Designing a minibinder against a Paenibacillus LytTR domain

The binder covers a surface made mostly of loops, bordered by a short stretch of helix and a few strand residues. The target is a LytTR family DNA-binding domain-containing protein from an unclassified Paenibacillus, and the sequence shown may be just one domain of it.

Target sequence: MDHIVVTNDIHATGGLILVKVDEILYFKSRMEKMHIKIVTSTADFDAMGSIKYWIDMMNNSGHRFKLIDRGTVVNVSKIAGINEREKTLMFAGRNTGNECTIAFHRYRQVRDELLELNNRICVI

Starting binder, 90 residues: NEKYAKKDVKDLKERFKDLIKYAKKHPEYVDKKIKKNLKKLKKLIAKVVKLFKKGKGGTEEFYKLVDEAWETIYDIEYDFDINVIKLAQQ

In silico complex, binder last:
Amino acid sequence: MDHIVVTNDIHATGGLILVKVDEILYFKSRMEKMHIKIVTSTADFDAMGSIKYWIDMMNNSGHRFKLIDRGTVVNVSKIAGINEREKTLMFAGRNTGNECTIAFHRYRQVRDELLELNNRICVI
Amino acid sequence: NEKYAKKDVKDLKERFKDLIKYAKKHPEYVDKKIKKNLKKLKKLIAKVVKLFKKGKGGTEEFYKLVDEAWETIYDIEYDFDINVIKLAQQ
Repeated sequence: MDHIVVTNDIHATGGLILVKVDEILYFKSRMEKMHIKIVTSTADFDAMGSIKYWIDMMNNSGHRFKLIDRGTVVNVSKIAGINEREKTLMFAGRNTGNECTIAFHRYRQVRDELLELNNRICVI
Repeated sequence: NEKYAKKDVKDLKERFKDLIKYAKKHPEYVDKKIKKNLKKLKKLIAKVVKLFKKGKGGTEEFYKLVDEAWETIYDIEYDFDINVIKLAQQ
């Protein structure tokens, strides 16, 4: 079981927090610092590093994280559905609204890649 | 759609500004490769802006440049991470 070390804010005032990779739904780059926001079903966390470094680290560890839009990377195994009209991803147990929108100009390509990687995704 | 293309241009400009601000604040993390890619990114953004002003926002040509600009951004940010780590290990 892989874990990552995160914190509860960008200044790390809460110290070390361990998060299971299997609990991560997606992460987003932050514009203000070289940080990412890590989103789970229950809470949001912060970690240092660039989005490409985190993608490479996760995928070289045998996980499947995919960039779906600029600055948004999803844990493919956690995707429950794709809303075809809105081009958004849906996760069980958390309403993510439109935070995980697939880039419109690459929608069909990304959708087809996601479906190939996870055949349990429901397109609605 | 021109609305989405306008946002694409704005986002690239903002990210470039933040990268330049970070590079100025931390010159110790800036190496030759980062300098080269910052110059490349500036040129790519200029081309994106030019196509947008010509009414070509949202075209295939426009999005090829936008995608290349974002790949360049990701490369710069990755190289910053590597250089932060290298200096911390000294």

The covered surface includes a target loop carrying M31 and M34, a patch running from G49 to Y53, the positively charged R70, and a loop carrying F104 and H105. The binder meets these with its first and third helices. All structures and effects on binding described here come from a computer model, with none measured. Each step makes one or more substitutions in the parent sequence, meaning the best design so far, and is compared with it.

1. R15T, Y74D and Y78E together underperform in silico. The binder's Y74 lies against target I51, K52 and L67 and hydrogen-bonds to the G71 backbone, whereas aspartate reaches only K52. Glutamate at 78 forms a salt bridge with target K52 but leaves Y53 and sits near the like-charged D56. Threonine at 15 loses target M31. The lost packing probably outweighs the new charge pairing.

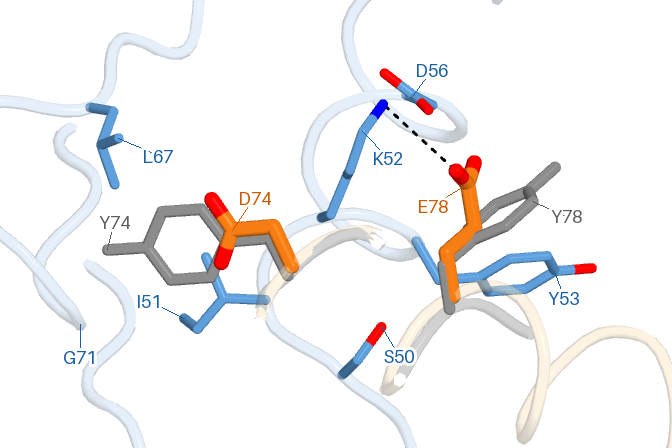
Binder substitutions Y74D and Y78E near target I51, K52, Y53, D56 and L67, with old side chains in gray, new ones in orange and target residues in blue. Here and below, any dashes link polar atoms that lie close in one sampled model; the text follows the consensus of the predictions, so the two can differ.

2. With D8M, R15K and E77I, the binder is less likely to bind, by the model. Methionine at 8 trades a salt bridge with target R70 for contact with H105. Lysine at 15 stays on target M31 and bonds to its backbone, while isoleucine at 77 touches S50 as well as M34. The binder's Y74 loses target K52, but no single cause can be isolated.

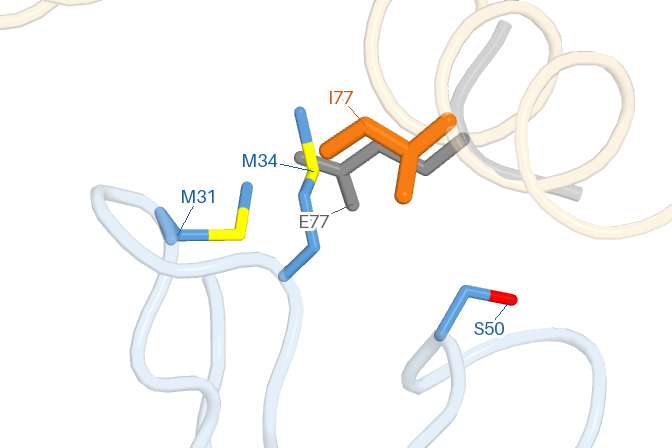
Binder substitution E77I beside target M31, M34 and S50.

3. The combination K7F, Y22Q and D67E underperforms the parent sequence in silico. Two changes look attractive: phenylalanine removes a positive charge near target R70, and glutamate keeps the hydrogen bond to H105 while adding a salt bridge with R106. Glutamine at 22, however, gives up the tyrosine's contact with target M34, which may be the greater cost.

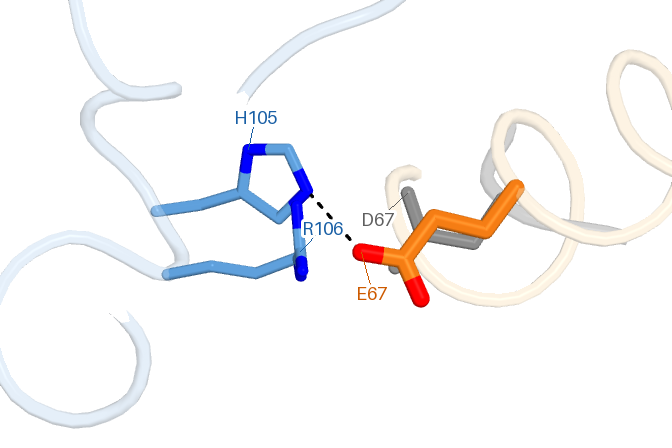
Binder substitution D67E with target H105 and R106.

4. E77L and Y78F make binding less likely, by the model. Leucine reaches target M31 in addition to M34, and phenylalanine rests on K52 and Y53 as tyrosine does. Both substitutions remove polar groups, and the salt bridge between binder D75 and target K52 disappears. Extra hydrophobic contact apparently does not make up for this.

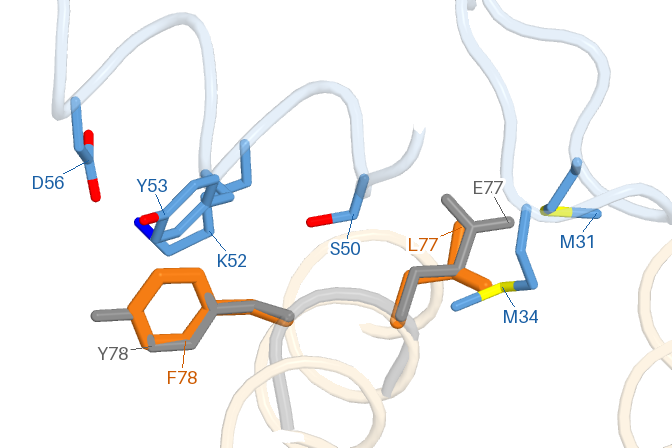
Binder substitutions E77L and Y78F among target M31, M34, K52 and Y53.

5. Y4F alone performs about like the parent sequence in silico. The tyrosine leans on target F104, while the phenylalanine has no lasting contact with the target. That ring contact therefore seems to contribute little.

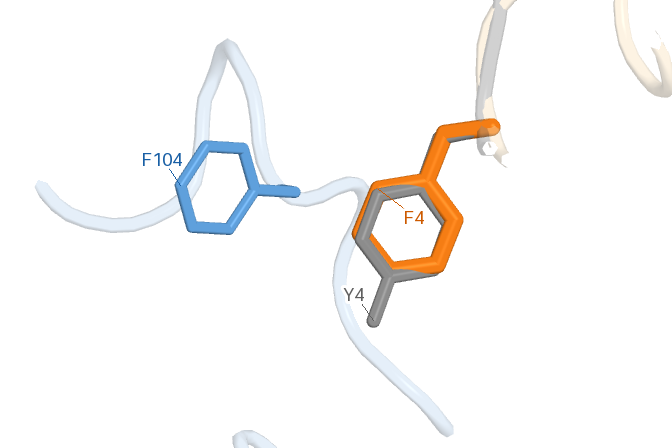
Binder substitution Y4F next to target F104.

6. Exchanging rings through Y22W, Y63H and W70Y gives a design that underperforms in silico. Each new ring keeps its predecessor's target partner: M34, H105 and R70, respectively. The contacts do not explain the decline, although the smaller rings at 63 and 70 may cover their partners less well.

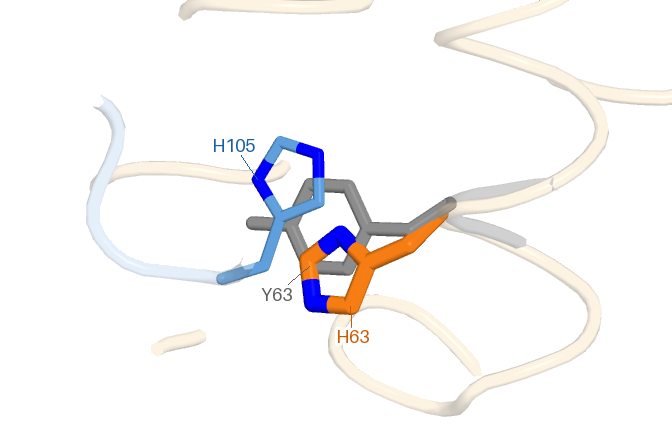
Binder substitution Y63H next to target H105.

7. Y4F paired with D81Q is about as likely to bind as the parent sequence, by the model. This time F4 does touch target F104. Glutamine keeps the aspartate's hydrogen bonds to the side chain and backbone of target S50, and extends to M34 and Y53. Meanwhile binder Y74 loses target K52 and L67, and binder E77 loses M34, so gains and losses may cancel.

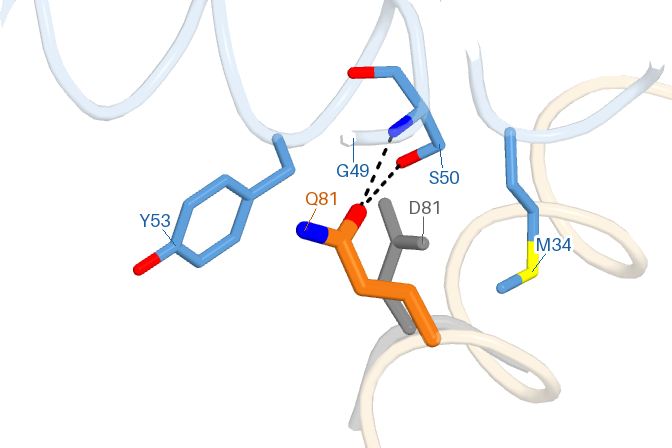
Binder substitution D81Q among target M34, G49, S50 and Y53.

8. Y78Q leaves performance in silico essentially unchanged. Like tyrosine, glutamine lies against target K52 and Y53, and its amide adds a hydrogen bond to D56. Position 78 can thus do without a ring, and a neutral polar side chain appears to suit this charged neighbourhood.

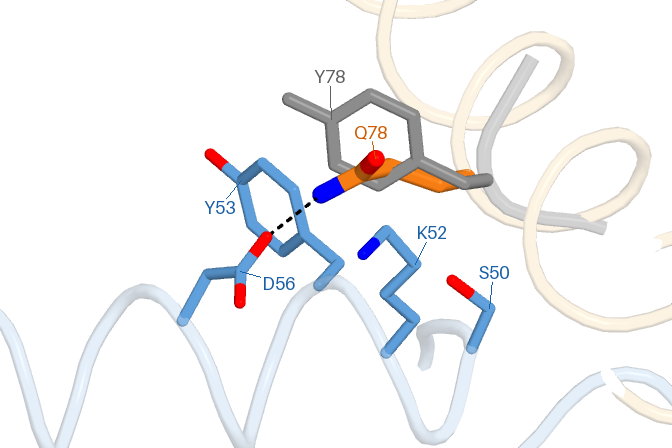
Binder substitution Y78Q with target K52, Y53 and D56.

9. Lengthening one acidic side chain, D81E, makes the binder less likely to bind, by the model. Glutamate keeps both hydrogen bonds to target S50 and gains contact with Y53, while binder Y74 loses target K52. The similarly long glutamine is tolerated in step 7 despite that same loss, so the trouble may lie in where the negative charge now sits.

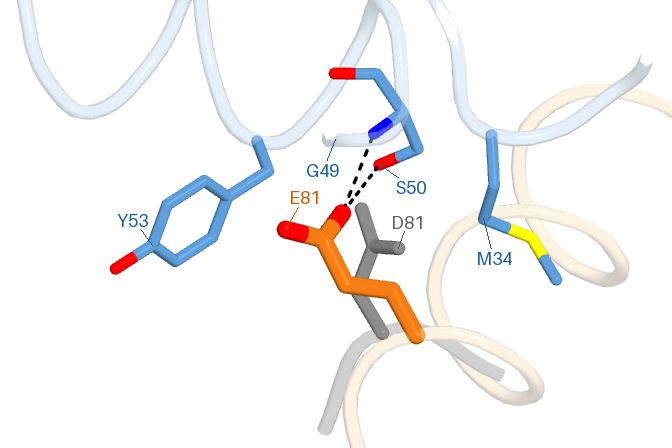
Binder substitution D81E near target G49, S50 and Y53.

10. D8A with Y63W outperforms the parent sequence in silico. Alanine gives up the salt bridge with target R70 and only grazes it, though binder D11 still pairs with that arginine. Tryptophan takes over the tyrosine's contact with target H105, perhaps helped by its broader ring, and binder R15 gains a hydrogen bond to target S29. The credit cannot be divided, and both substitutions enter the parent sequence.

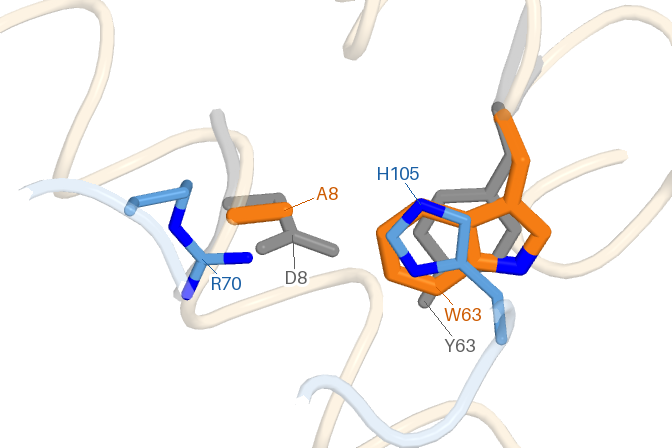
Binder substitutions D8A and Y63W with target R70 and H105.

11. D11E and R15E bring no clear change in the likelihood of binding, by the model. Glutamate at 11 preserves the salt bridge with target R70. The charge reversal at 15 exchanges contacts with target S29 and M31 for a salt bridge with K33, which binder E77 also engages. This loop seems to accept either charge. The parent sequence is kept.

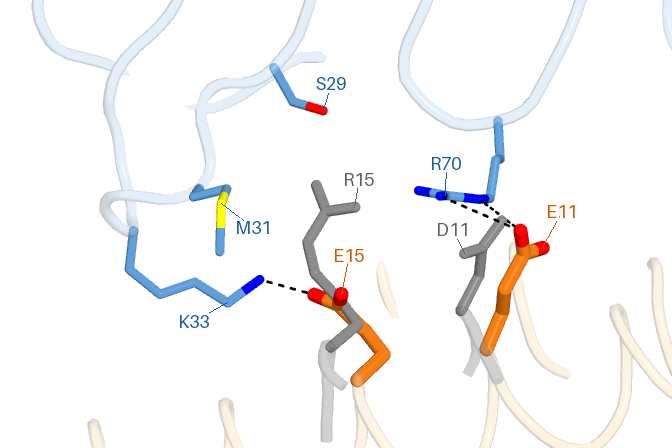
Binder substitutions D11E and R15E near target S29, M31, K33 and R70.

12. Y4I, K54Q and D81T yield a design more likely to bind, by the model. Isoleucine keeps the contact with target F104, and position 54, on the second helix, stays clear of the target. Threonine retains the hydrogen bond to the target S50 backbone, drops the one to its side chain, and settles against G49 and Y53. Binder I82 now reaches target Y53 too. A compact, neutral residue may fit here well, though its effect is not isolated. All three substitutions are carried forward.

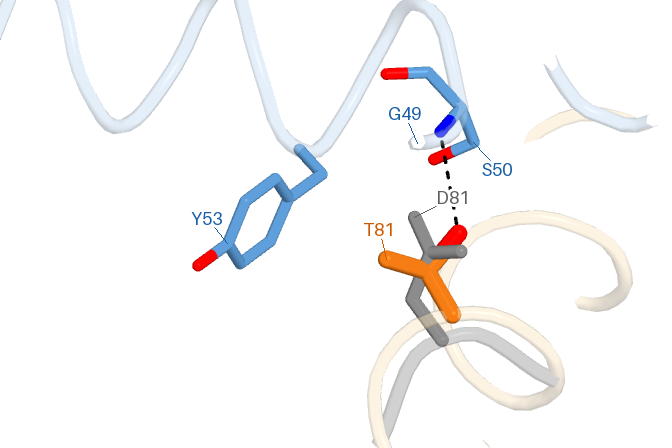
Binder substitution D81T against target G49, S50 and Y53.

13. N1M combined with I85G underperforms in silico. Methionine gives the binder's first residue a new contact with target F104, but glycine removes the side chain resting on target Y53. Glycine also tends to destabilize helices, making position 85 the more plausible source of the decline.

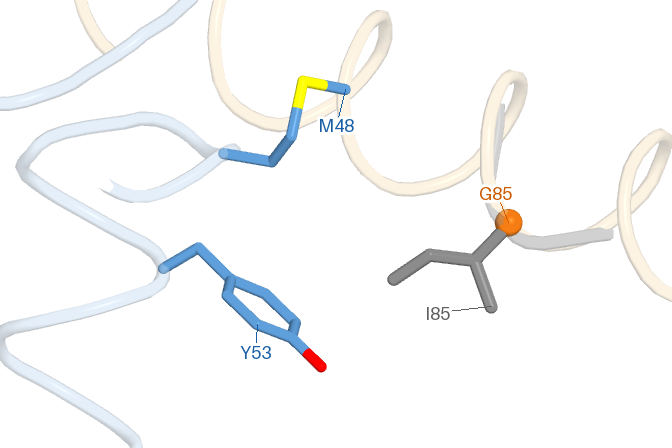
Binder substitution I85G near target M48 and Y53.

14. After D67S, I82T and V84I, binding is less likely, by the model. Serine loses the aspartate's hydrogen bond and packing with target H105. Threonine at 82 still meets target Y53, but offers the ring less nonpolar surface. Either change could outweigh the gain at 84, where isoleucine adds target M34 to the valine's contact with M48.

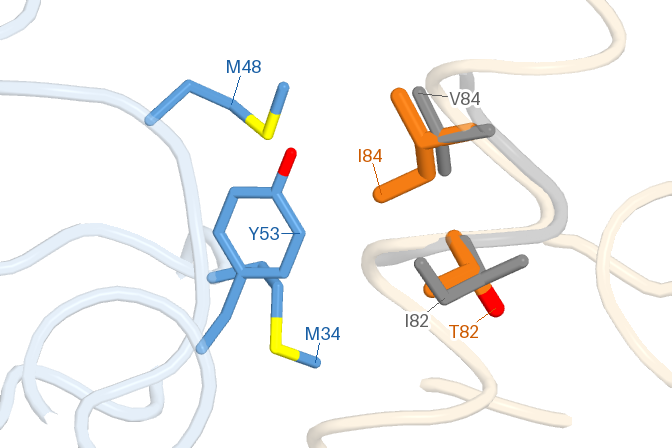
Binder substitutions I82T and V84I with target M34, M48 and Y53.

15. W63Y and V84Q roughly match the parent sequence in silico and are not adopted. Tyrosine stays on target H105, and glutamine on M48. Unless the two effects offset each other, either ring serves at 63, which cautions against crediting tryptophan alone for step 10.

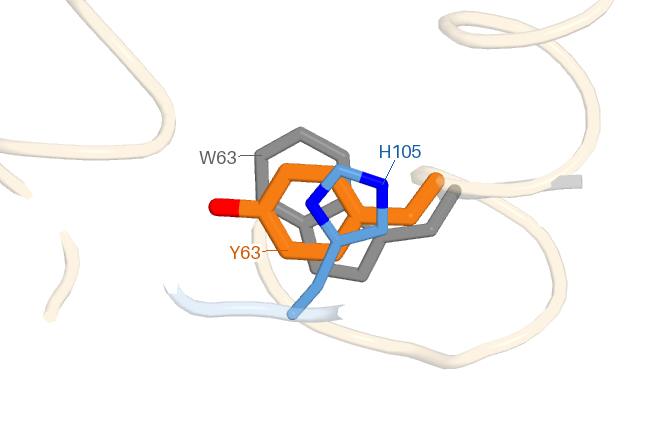
Binder substitution W63Y beside target H105.

16. D75S, Y78R and T81K make the design far less likely to bind, by the model. No reliable placement of the binder emerges, so its new contacts are unknown. In the parent sequence, these positions supply the salt bridge with target K52, packing on K52 and Y53, and the bond to the S50 backbone. Removing an acid and adding two positive charges near K52 plausibly creates repulsion.

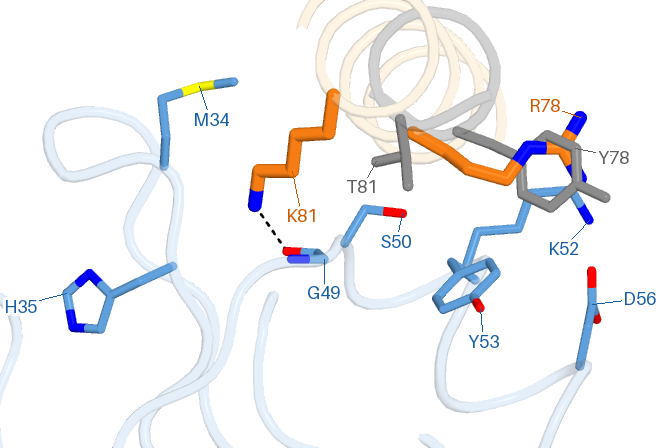
Binder substitutions Y78R and T81K near target G49, S50, K52, Y53 and D56.

17. The pair W63I and Y78F underperforms by a wide margin in silico. Isoleucine still touches target H105, phenylalanine still touches K52 and Y53, and binder K7 even leaves the like-charged target R70, so the contacts do not account for the drop. Losing the ring at 63 may matter, as may losing the hydroxyl at 78, since Y78F also features in the decline at step 4.

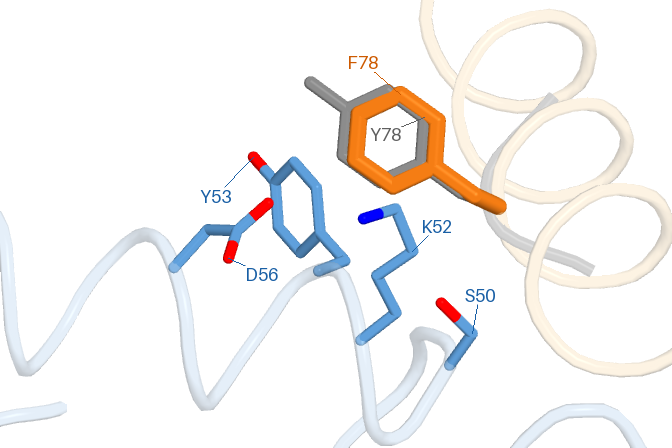
Binder substitution Y78F near target K52, Y53 and D56.

18. D18F, on its own, outperforms the parent sequence in silico. The aspartate only brushes target M31, whereas phenylalanine spreads across E32, K33 and M34. Binder R15 shifts from target S29 and the M31 side chain to a hydrogen bond with the R30 backbone, and binder Y74 loses target I51. The ring probably helps by covering the methionine and the nonpolar stems of the charged loop residues. D18F joins the parent sequence.

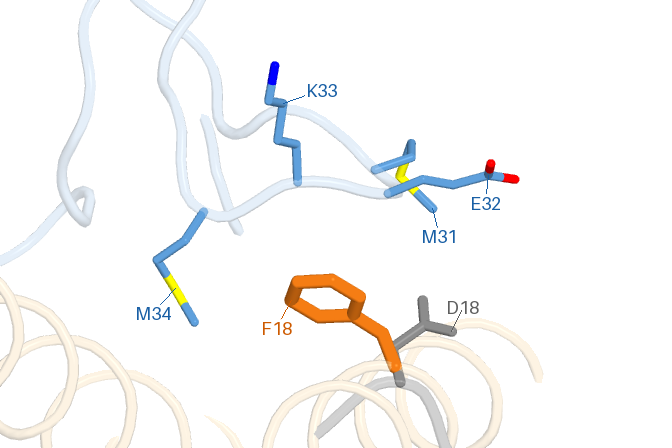
Binder substitution D18F beside target M31, E32, K33 and M34.

19. With K10E and E14Y, the binder is neither clearly more nor less likely to bind, by the model. Position 10 makes no stable target contact with either charge. Tyrosine at 14 rests on target M31, which glutamate hardly reaches, and binder Y74 regains target I51. These additions bring no evident benefit, and the parent sequence stands.

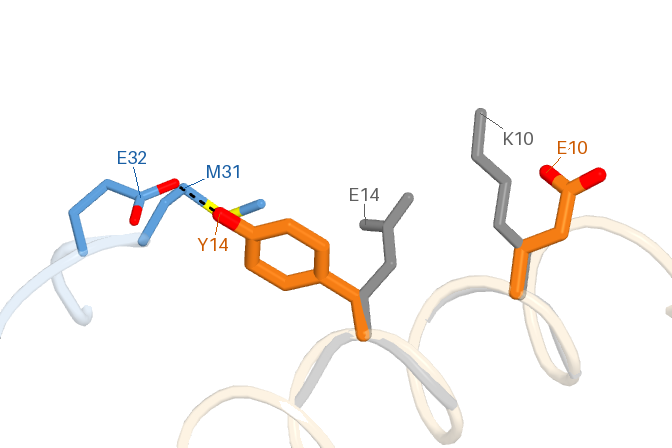
Binder substitutions K10E and E14Y near target M31 and E32.

The best design is the one from step 18, carrying Y4I, D8A, D18F, K54Q, Y63W and D81T. It far outperforms the starting binder in silico, and its interface is predicted with confidence.

Final binder: NEKIAKKAVKDLKERFKFLIKYAKKHPEYVDKKIKKNLKKLKKLIAKVVKLFKQGKGGTEEFWKLVDEAWETIYDIEYDFTINVIKLAQQ

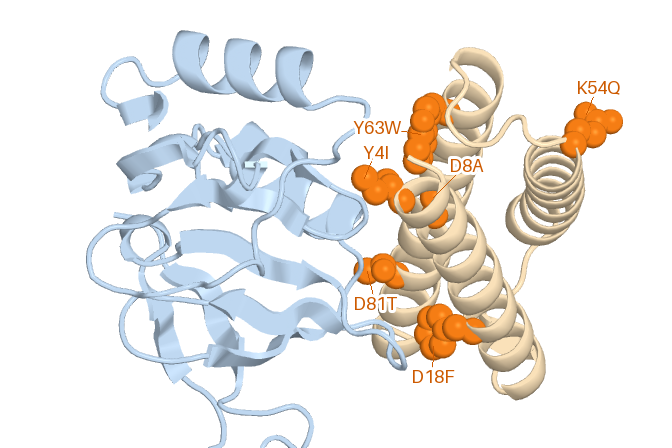
The whole final complex, with the target in pale blue, the binder in pale orange and side chains that differ from the start as orange spheres.

Along the binder's third helix, the predictions favor close coverage of the target patch from G49 to Y53. Binder Y74 spans target K52 and L67 and bonds to the G71 backbone, while binder D75 pairs with K52. Position 78 does well with a neutral side chain able to hydrogen-bond, tyrosine or glutamine. The best design has a small, neutral threonine at 81 bonding to the target S50 backbone, with isoleucines at 82 and 85 against Y53.

On the target loop from E32 to M34, the predictions favor aromatic cover from the first helix. Phenylalanine at binder position 18 is the only substitution that improves predicted binding by itself, and Y22 accompanies it on M34. Elsewhere the favored arrangement is tryptophan or tyrosine at 63 and aspartate at 67 against target H105, with binder W70 and an acid at 11 against target R70. Binder positions 4, 15 and 84 appear more tolerant.

The predictions disfavor glutamate at 81. With less certainty, since these changes come in combinations, they also disfavor added positive charge near target K52, phenylalanine or a charged residue at 78, hydrophobic replacements for E77, glycine at 85, and loss of the rings at 22, 63 or 74. An added contact is not enough to expect better binding, especially when existing packing is given up to obtain it.